# Mutating an antibody Fv against a bacterial nuclease domain

A tryptophan near the target's C-terminus sits at the edge of the site, beside the N-terminal strands and the turn joining them. The target is a bacterial protein containing a Phage-Barnase-EndoU-ColicinE5/D-RelE like nuclease 3 domain, and the binder is an antibody Fv. Every structure and binding effect here is computed, not measured.

Target: MHESVLSRNGVPIRLTDERWAHITEEHCELAGMRLEALETVSNPSRILAGGDGELLAVREISANKHLVVVYREFENDGFIITAFLTSKTKSLNGRTQLWPS

Starting Fv: VH: EVQLQESGPSLVKPSQTLSLTCSVTGDSVDNNFLSWIRKFPGNKLEYMGYIAYKGRKYYHPSLKSRISITRDTSKNQYYLQLNSVTTEDTATYYCASQQNGVWGAGTTVTVSS VL: DIVLTQSPATLSVTPGDSVSLSCRASQSVSINLHWYQQKSHESPRLLIKYATKLESGIPSRFSGSGSGTDFTLSINSVETEDFGMYFCQQQDNTLWTFGGGTKLEIK

Co-folded model of the target and the binder:
């Protein structure tokens, strides 16, 4: 089973149950936050460039706590690679901002 | 705060082209996921299409042969063009920004001889 | 097309009643189901996004539940300002659709 949301560019981005299980094994603090991860892809505050063509959708979910969702977008589909929470906005701010421009 | 306002004719004759403008304030059209939605008599709503921030477009399949959605960053506006209208195109037309959940007030267009 | 069927078409209640509005999709839309309220002579207002997420500024008496094909909007203790039309809308794939609406009216 998988769920998907449209990215800011109108591309369906998938998240499978298997992928979410792997993400929460790596980042246990995300347990119960699957909807927040999907919402962050479709409704981020900003989108940053990753190192290998990945996209970082970023949204502040509470004071000084940001949800970062790493995804890949192809012509007609995409998928979430991983996600994590961070308070370290300085490293995020050093990345190229793709949206808003 | 993002605000949207539709403008255009209230009456269009059959076979003509319906052209509507959405004026956006509070943010750039290039930063928004912008859609056109219409409400038919009887309260049925239909998504007509959208333009995403990189310019990727989608049109409802039933409208694909006669619809065009475009934007103009310098005027901060986006547009609906619907060709070859019939009386079945009579509706209230809304522009909307998806990320803000904001709709315009709507403009009623009647297609009649 | 993904068809959204809302029921009942009309729901007559007294202020203070609690109600549930149903939206059923003809195929799974996962969590990509949103709820709008539209009062007479107003534009639609987003209430619930992604089936369960309450939009900022919407009273907590509104809640959403469901996933896949069966979705519910609940209003706990209806207030007089809540009367009007309620629509569900899906955006799971490229063809976005709306339900036919439920009219919430005073008994």
């Amino acid at each position: 089973m998988h769920e998907s949301v449209l990215s800011r560019n109108g591309v369906p981005i998938r998240l499978t149950d298997e992928r979410w299980a792997h993400i929460t094994e790596e980042h246990c603090e995300l347990a119960g936050m699957r909807l927040e991860a999907l919402e962050t892809v479709s409704n981020p505050s900003r989108i940053l460039a990753g190192g290998d063509g990945e996209l970082l959708a970023v949204r502040e979910i509470s004071a000084n706590k940001h949800l970062v969702v790493v995804y890949r977008e192809f012509e007609n589909d995409g998928f979430i690679i991983t996600a994590f929470l961070t308070s370290k906005t300085k490293s995020l701010n050093g990345r190229t901002q793709l949206w808003p421009s | 705060e993002v605000q949207l306002q539709e403008s255009g004719p209230s009456l269009v004759k059959p076979s003509q082209t319906l052209s509507l403008t959405c004026s956006v304030t509070g943010d750039s059209v290039d930063n928004n996921f912008l859609s056109w939605i219409r409400k038919f008599p009887g309260n049925k709503l239909e998504y007509m299409g959208y333009i995403a921030y990189k310019g990727r477009k989608y049109y409802h399949p039933s409208l694909k042969s006669r619809i065009s959605i475009t934007r103009d960053t310098s005027k901060n506006q986006y547009y609906l063009q619907l060709n070859s209208v019939t009386t079945e195109d009579t509706a209230t037309y809304y522009c909307a920004s998806q990320q803000n959940g904001v709709w315009g007030a709507g403009t009623t267009v009647t297609v009649s001889s | 097309d993904i068809v959204l069927t809302q029921s009942p078409a009309t729901l007559s209640v007294t202020p203070g009643d609690s109600v549930s509005l149903s939206c059923r999709a003809s195929q799974s839309v996962s969590i990509n189901l949103h709820w709008y309220q539209q009062k007479s002579h107003e534009s639609p207002r987003l209430l619930i996004k992604y089936a369960t997420k309450l939009e900022s500024g919407i009273p907590s008496r509104f809640s959403g539940s469901g996933s896949g094909t069966d979705f519910t909007l609940s209003i706990n203790s209806v207030e007089t300002e809540d009367f009007g039309m309620y629509f569900c809308q899906q955006q799971d794939n490229t063809l976005w659709t709306f339900g036919g609406g439920t009219k919430l009216e005073i008994k």

Numbering is sequential along each chain. HC and LC mark the binder's heavy- and light-chain residues; unprefixed residues are the target's. Each variant is compared with the parent sequence, the best design up to that point.

## HC Lys54Arg

Q: HC Lys54, in CDR-H2, rests against Asn9. Is arginine in its place predicted to impair binding?

A: Yes, predicted binding is impaired. No reliable pose emerges. The charge is unchanged, so the bulkier guanidinium may fit poorly beside the turn.

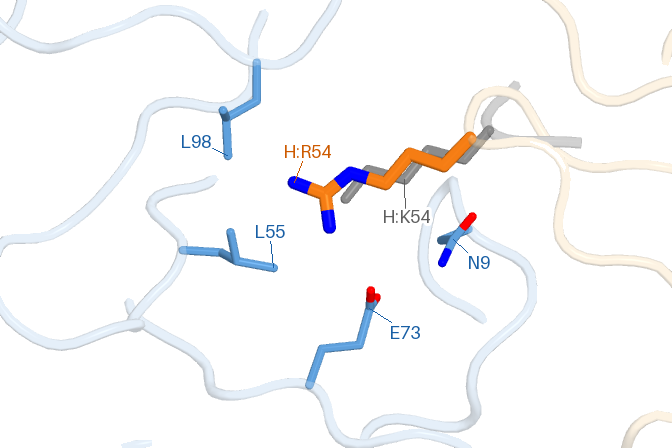
Arginine in place of HC Lys54 near Asn9 and Glu73, with the old side chain gray, the new orange and target residues blue. In every panel, a dashed line is a polar contact in that particular model; a bond that most other predictions lack is treated as absent in the text.

## HC Ala52Glu, LC Lys49Trp

Q: HC Ala52 lies against Asn9, and framework LC Lys49 grazes Glu39 and Asn43. Verdict on glutamate and tryptophan, respectively, in their place?

A: Detrimental, by prediction. The complex cannot be placed with confidence. Glutamate may crowd the turn, or tryptophan may suit its polar neighbors poorly.

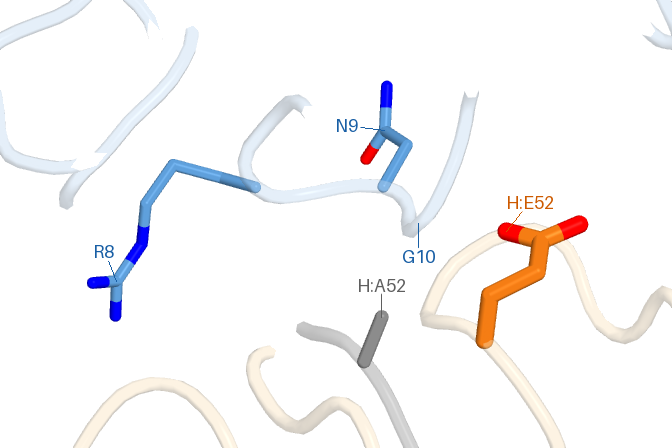
Glutamate in place of HC Ala52, with Arg8, Asn9 and Gly10.

## HC Asn32Gly, LC Ser30Ala

Q: Suppose someone swaps in glycine for HC Asn32, which has no lasting contact, and alanine for LC Ser30, which touches Glu3. Is that an upgrade?

A: No, the prediction is more of a wash, and the parent sequence stays. Alanine still meets Glu3 and glycine stays clear, though HC Gln99 stops leaning on Arg8. Neither old side chain seems essential here.

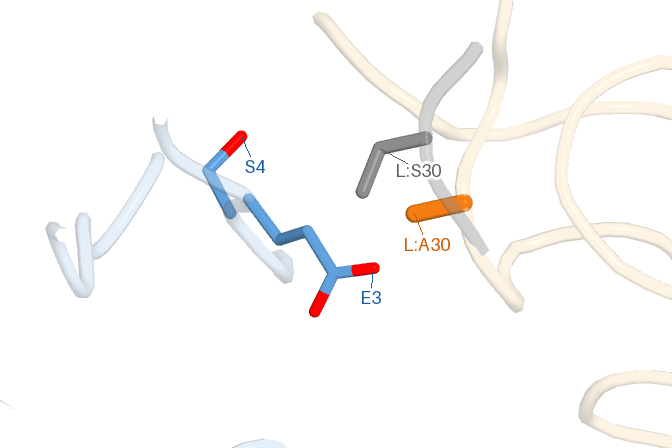
Alanine in place of LC Ser30, with Glu3 and Ser4.

## LC Trp96Phe

Q: LC Trp96, in CDR-L3, sits against Leu6. Does phenylalanine in its place leave the target bound more firmly?

A: Yes, more firmly in the model, and the mutation is carried forward. Phenylalanine keeps the Leu6 contact, while HC Tyr53 leaves Ile47. The smaller ring may fit the leucine more comfortably.

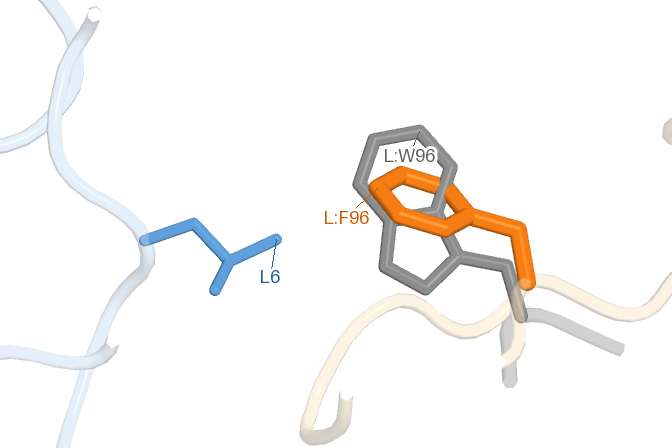
Phenylalanine in place of LC Trp96, with Leu6.

## HC Tyr53Arg, LC Thr52Val

Q: HC Tyr53 lies against Arg8, Asn9 and Trp99; LC Thr52 brushes Leu35. Is the variant with arginine and valine, respectively, a stronger binder?

A: No, it is predicted to be far weaker. No trustworthy pose is found. A positive charge beside Arg8 is a plausible cause, though the valine may contribute.

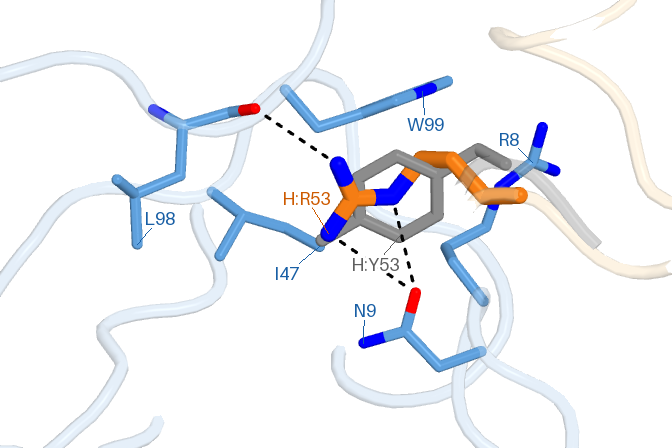
Arginine in place of HC Tyr53, with Arg8, Asn9 and Trp99.

## HC Asn31Ser, LC Ile31Phe

Q: HC Asn31 hydrogen-bonds to Trp99 and Ser101 and touches Pro100; LC Ile31 meets Leu35. How does binding shift with serine and phenylalanine, respectively?

A: Predicted binding shifts downward. Serine keeps only the backbone bond to Trp99, while phenylalanine reaches Val5, Leu35 and Leu38. The added nonpolar contact may not repay the loosened hold on the target's tail.

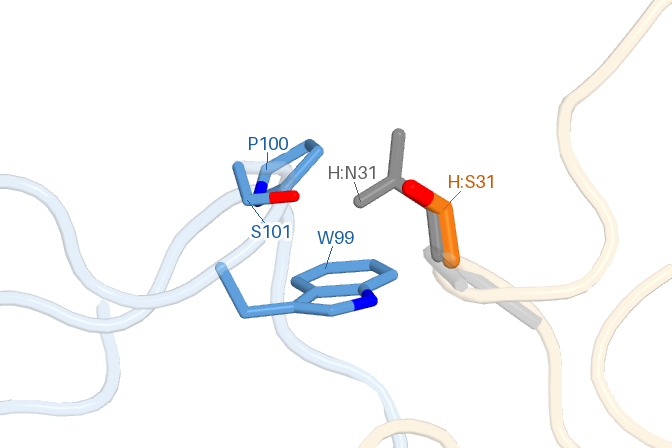
Serine in place of HC Asn31, with Trp99, Pro100 and Ser101.

## HC Asp30Thr, Lys54Thr, Asn100Trp; LC Asn32Ser

Q: HC Lys54 contacts Asn9, LC Asn32 hydrogen-bonds to the Ser4 backbone, and HC Asp30 and HC Asn100 make no steady contact. Is binding impaired by threonine in place of both HC Asp30 and HC Lys54, tryptophan in place of HC Asn100 and serine in place of LC Asn32?

A: No, predicted binding improves, and all four are kept. HC Thr54 hydrogen-bonds to Asn9 through its side chain, HC Thr30 skims Ser101, LC Ser32 skims Ser4 and Val5, and HC Trp100 stays clear. HC Arg56 gains a bond to the Asn9 backbone. A closer fit at the turn may help, but no single mutation can be credited.

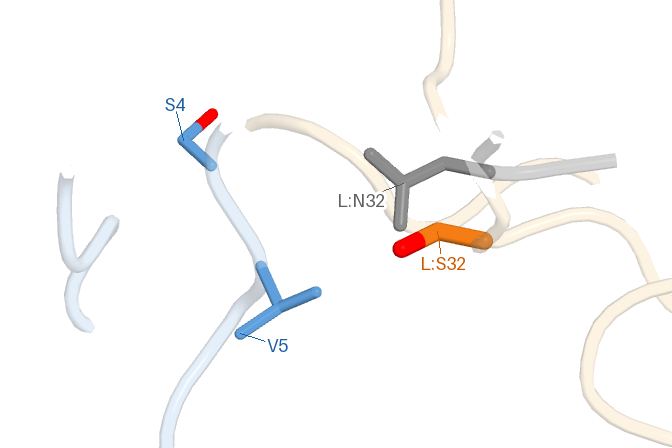
Serine in place of LC Asn32, with Ser4 and Val5.

## HC Arg56Ser

Q: HC Arg56 hydrogen-bonds to the backbones of Asn9 and Glu75 and lies along Val11. Verdict on serine in its place?

A: Detrimental, the model says. Serine only grazes Asn9, and is probably too short to bridge the two target loops.

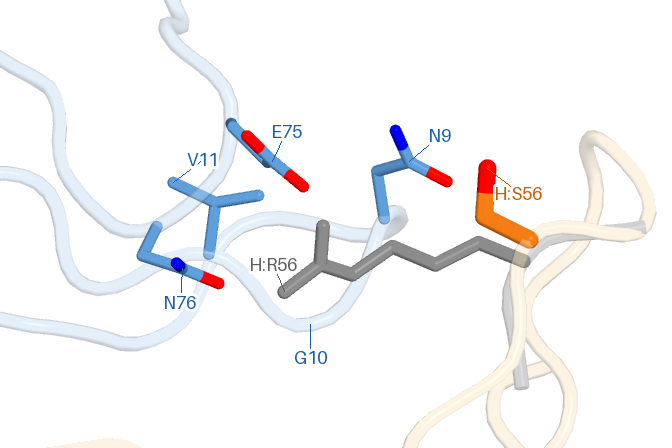
Serine in place of HC Arg56, with Asn9, Val11 and Glu75.

## HC Asn31Gly, LC Ser30Thr

Q: HC Asn31 holds Trp99 through Ser101, and LC Ser30 touches Glu3. Would glycine and threonine, respectively, be an upgrade?

A: No, a predicted downgrade. Threonine keeps Glu3 and LC Lys49 gains a salt bridge to Glu39, but glycine merely brushes Arg8. Releasing the tail is again a likely cost.

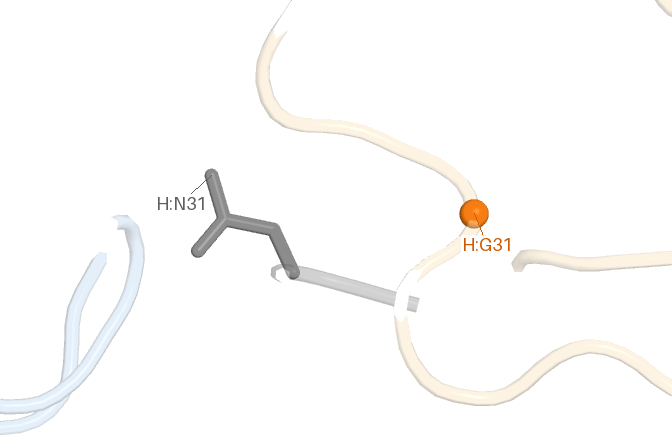
Glycine in place of HC Asn31, with the old binder laid onto the new pose and no target residue near enough to draw.

## HC Phe33Leu, LC Ser30Tyr

Q: HC Phe33 covers Gly10, and LC Ser30 meets Glu3. Do leucine and tyrosine, respectively, hold the target more firmly?

A: No, about as firmly by prediction, so neither is kept. Leucine lightly touches Ser7 through Gly10, and tyrosine lies against His2. LC Tyr50 trades its Ser42 hydrogen bond for the Leu6 backbone. Gains and losses may cancel.

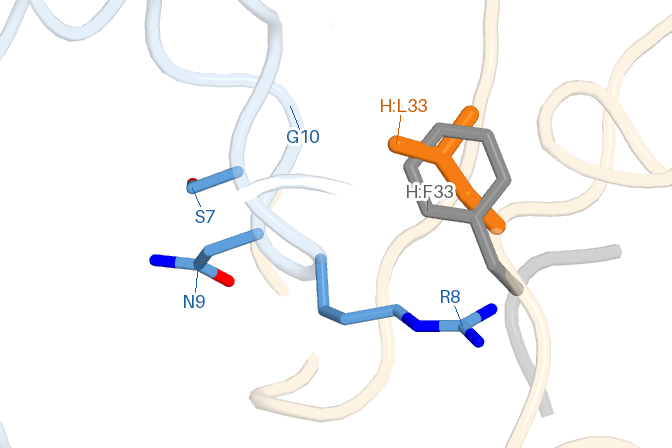
Leucine in place of HC Phe33, with Ser7 through Gly10.

## HC Tyr50Gln

Q: HC Tyr50 presses on Gly10 and hydrogen-bonds to its backbone. Does glutamine in its place make a stronger binder?

A: No, a weaker one in the model. Glutamine hardly reaches Gly10, and HC Arg56 loses Asn9 and Val11. The rigid ring probably both covers the glycine and positions that arginine.

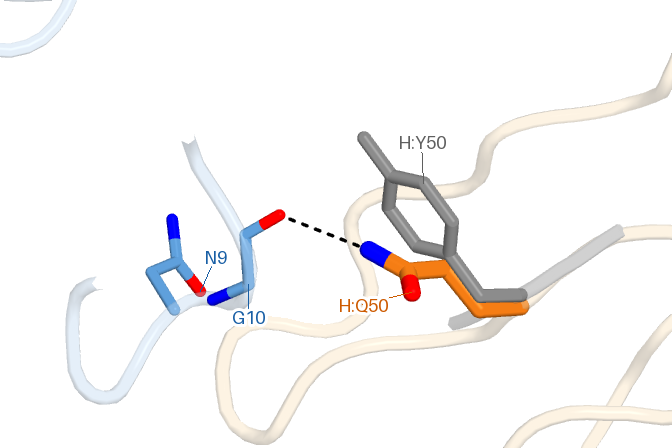
Glutamine in place of HC Tyr50, with Asn9 and Gly10, the old binder laid onto the new pose.

## LC Ser32Arg

Q: LC Ser32 lightly touches Ser4 and Val5. How does binding shift with arginine in its place?

A: It is predicted to shift downward. Arginine hydrogen-bonds to both the backbone and side chain of Ser4, so the contacts don't explain the loss. Confining a long, charged residue may cost more than those bonds return.

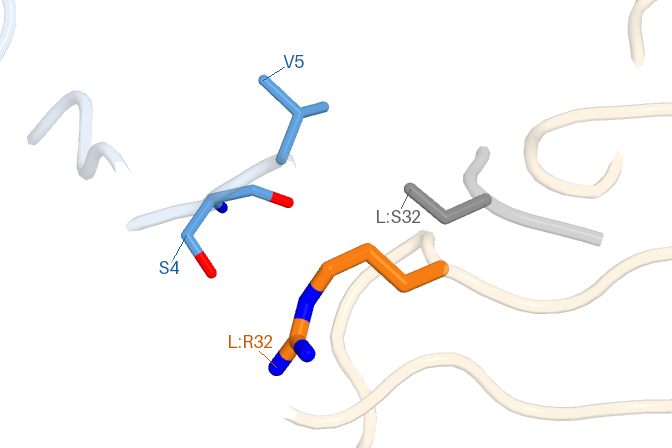
Arginine in place of LC Ser32, with Ser4 and Val5.

## LC Ser30His

Q: LC Ser30, in CDR-L1, rests on Glu3. Does histidine in its place impair binding?

A: Yes, computed binding is impaired. Histidine keeps Glu3 and adds a hydrogen bond to the His2 backbone. The contacts offer no reason, and size alone is doubtful given the neutral tyrosine variant.

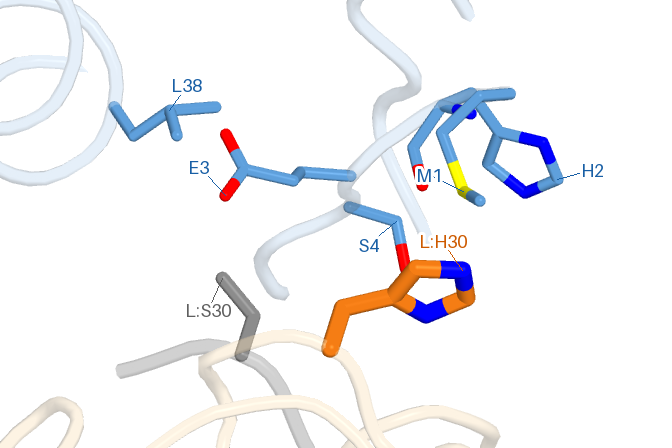
Histidine in place of LC Ser30, with His2 and Glu3.

## HC Tyr53Ile

Q: HC Tyr53 contacts Arg8, Asn9, Ile47 and Trp99. Verdict on isoleucine in its place?

A: Beneficial by prediction, and it joins the parent sequence. Isoleucine keeps Arg8 and Trp99. Its backbone and that of HC Thr54 now hydrogen-bond to Asn9, while the backbones of HC Asn31 and HC Phe33 bond to Arg8. HC Asn31 loosens from Pro100 and Ser101. The compact side chain seems to let the heavy-chain loops settle onto the turn.

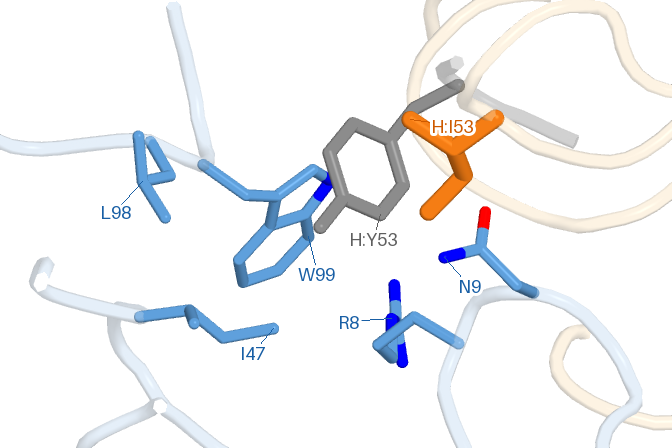
Isoleucine in place of HC Tyr53, with Arg8, Asn9, Ile47 and Trp99.

## HC Ile53Phe, Thr54Ser; LC Ile31Lys, Phe96Trp

Q: HC Ile53 meets Arg8, Asn9 and Trp99, HC Thr54 bonds to Asn9, LC Ile31 touches Glu3, and LC Phe96 touches Leu6. Would phenylalanine, serine, lysine and tryptophan, respectively, be an upgrade?

A: No, a large predicted downgrade. The pose moves. Phenylalanine reaches Ile47, serine bonds to Asn9, lysine grazes Glu3 and tryptophan keeps Leu6, but the backbone bonds to Arg8 vanish. Restoring bulk at HC 53 and LC 96 may undo the earlier gains, though neither is isolated here.

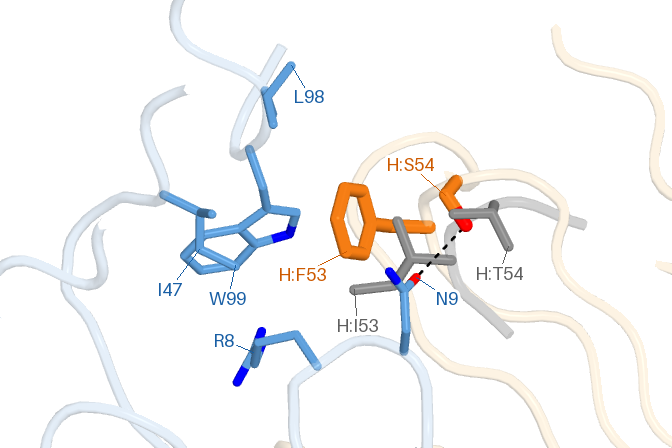
Phenylalanine and serine in place of HC Ile53 and HC Thr54, with Arg8, Asn9 and Trp99.

## HC Asn32Thr, Ile53Tyr

Q: HC Asn32 now hydrogen-bonds to Arg8, and HC Ile53 contacts Arg8, Asn9 and Trp99. Do threonine and tyrosine, respectively, hold the target more firmly?

A: No, far less firmly in the model. Threonine only skims Trp99, tyrosine regains Ile47, and HC Phe33 loses its backbone bond to Arg8. The ring probably props the loops away from the turn, and losing asparagine may add to the damage.

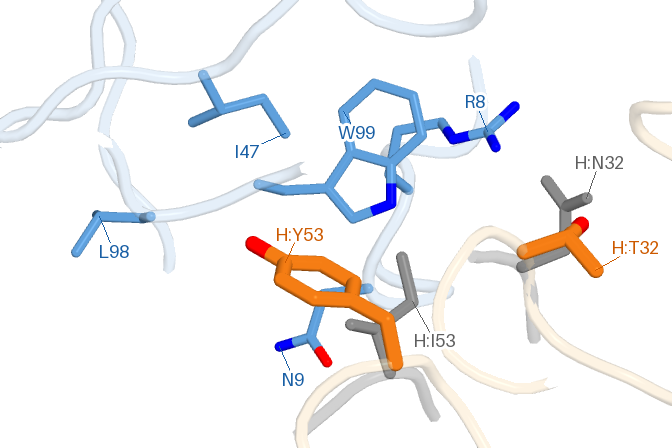
Tyrosine and threonine in place of HC Ile53 and HC Asn32, with Arg8, Asn9 and Trp99.

## LC Ile31Tyr, Asp92Tyr

Q: LC Ile31 touches Glu3, and LC Asp92 forms a salt bridge and backbone hydrogen bond with Arg14. Does tyrosine in place of each make a stronger binder?

A: Yes, predicted to be stronger, and both are kept. LC Tyr31 lies against Met1 and His2 and hydrogen-bonds to the Met1 backbone. LC Tyr92 keeps the backbone bond and rests against Arg14. Aromatic contact may offset the lost salt bridge, but either mutation could supply the gain.

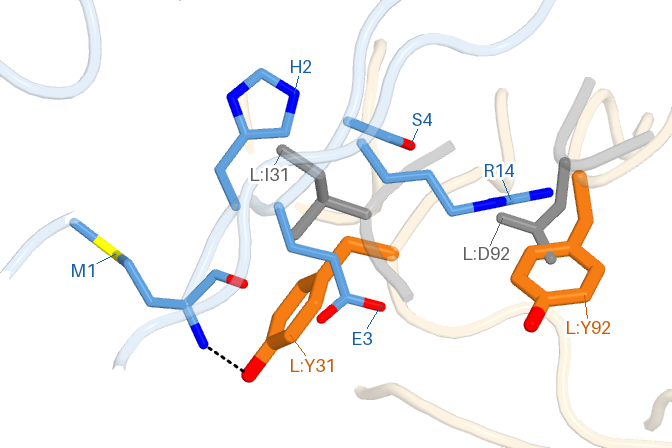
Tyrosines in place of LC Asp92 and LC Ile31, with Met1, His2 and Arg14.

## HC Tyr58Asn, LC Tyr31Phe

Q: HC Tyr58 touches Glu75 and bonds to its backbone; LC Tyr31 holds Met1 and His2. How does binding shift with asparagine and phenylalanine, respectively?

A: Predicted binding shifts sharply downward. The pose changes, asparagine makes no lasting contact, and phenylalanine moves to Val5, Leu35 and Leu38. Both tyrosines' hydrogen bonds disappear, and either may have been anchoring the pose.

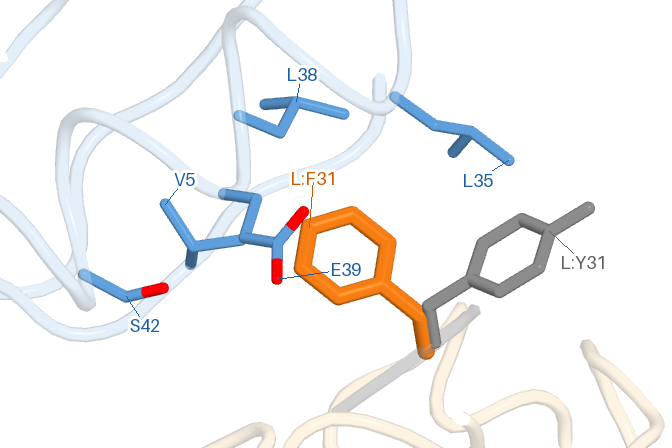
Phenylalanine in place of LC Tyr31, with Val5, Leu35 and Leu38, the old binder laid onto the new pose.

## The resulting design

The best design carries HC Thr30, HC Ile53, HC Thr54 and HC Trp100, with LC Tyr31, LC Ser32, LC Tyr92 and LC Phe96. It is predicted to bind far better than the starting Fv, with a confidently modelled interface.

Final Fv: VH: EVQLQESGPSLVKPSQTLSLTCSVTGDSVTNNFLSWIRKFPGNKLEYMGYIAITGRKYYHPSLKSRISITRDTSKNQYYLQLNSVTTEDTATYYCASQQWGVWGAGTTVTVSS VL: DIVLTQSPATLSVTPGDSVSLSCRASQSVSYSLHWYQQKSHESPRLLIKYATKLESGIPSRFSGSGSGTDFTLSINSVETEDFGMYFCQQQYNTLFTFGGGTKLEIK

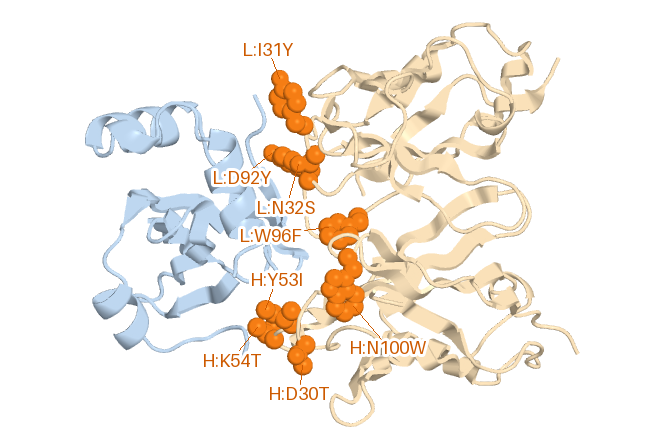
The whole final complex, target pale blue and binder pale orange, with side chains that differ from the start as orange spheres.

## What this target wants

The predictions favor a close, backbone-rich grip on the Arg8–Asn9–Gly10 turn. That means compact, nonpolar isoleucine at HC 53, threonine beside it at HC 54, and tyrosine at HC 50 over Gly10. Asparagines at HC 31 and HC 32 supply hydrogen bonds to Trp99 and Arg8. Long, charged HC Arg56 and aromatic HC Tyr58 hold Glu75.

On the light chain, they favor phenylalanine over tryptophan against Leu6, a small serine beside Ser4, and, as a pair, tyrosines at LC 31 and LC 92 for the N-terminus and Arg14.

They disfavor arginine at HC 54 or LC 32, histidine at LC 30, and serine at HC 56. Variants with a ring or arginine at HC 53, a shortened HC 31 or phenylalanine at LC 31 also fare poorly, though mostly alongside other mutations. Extra contacts alone do not ensure better predicted binding.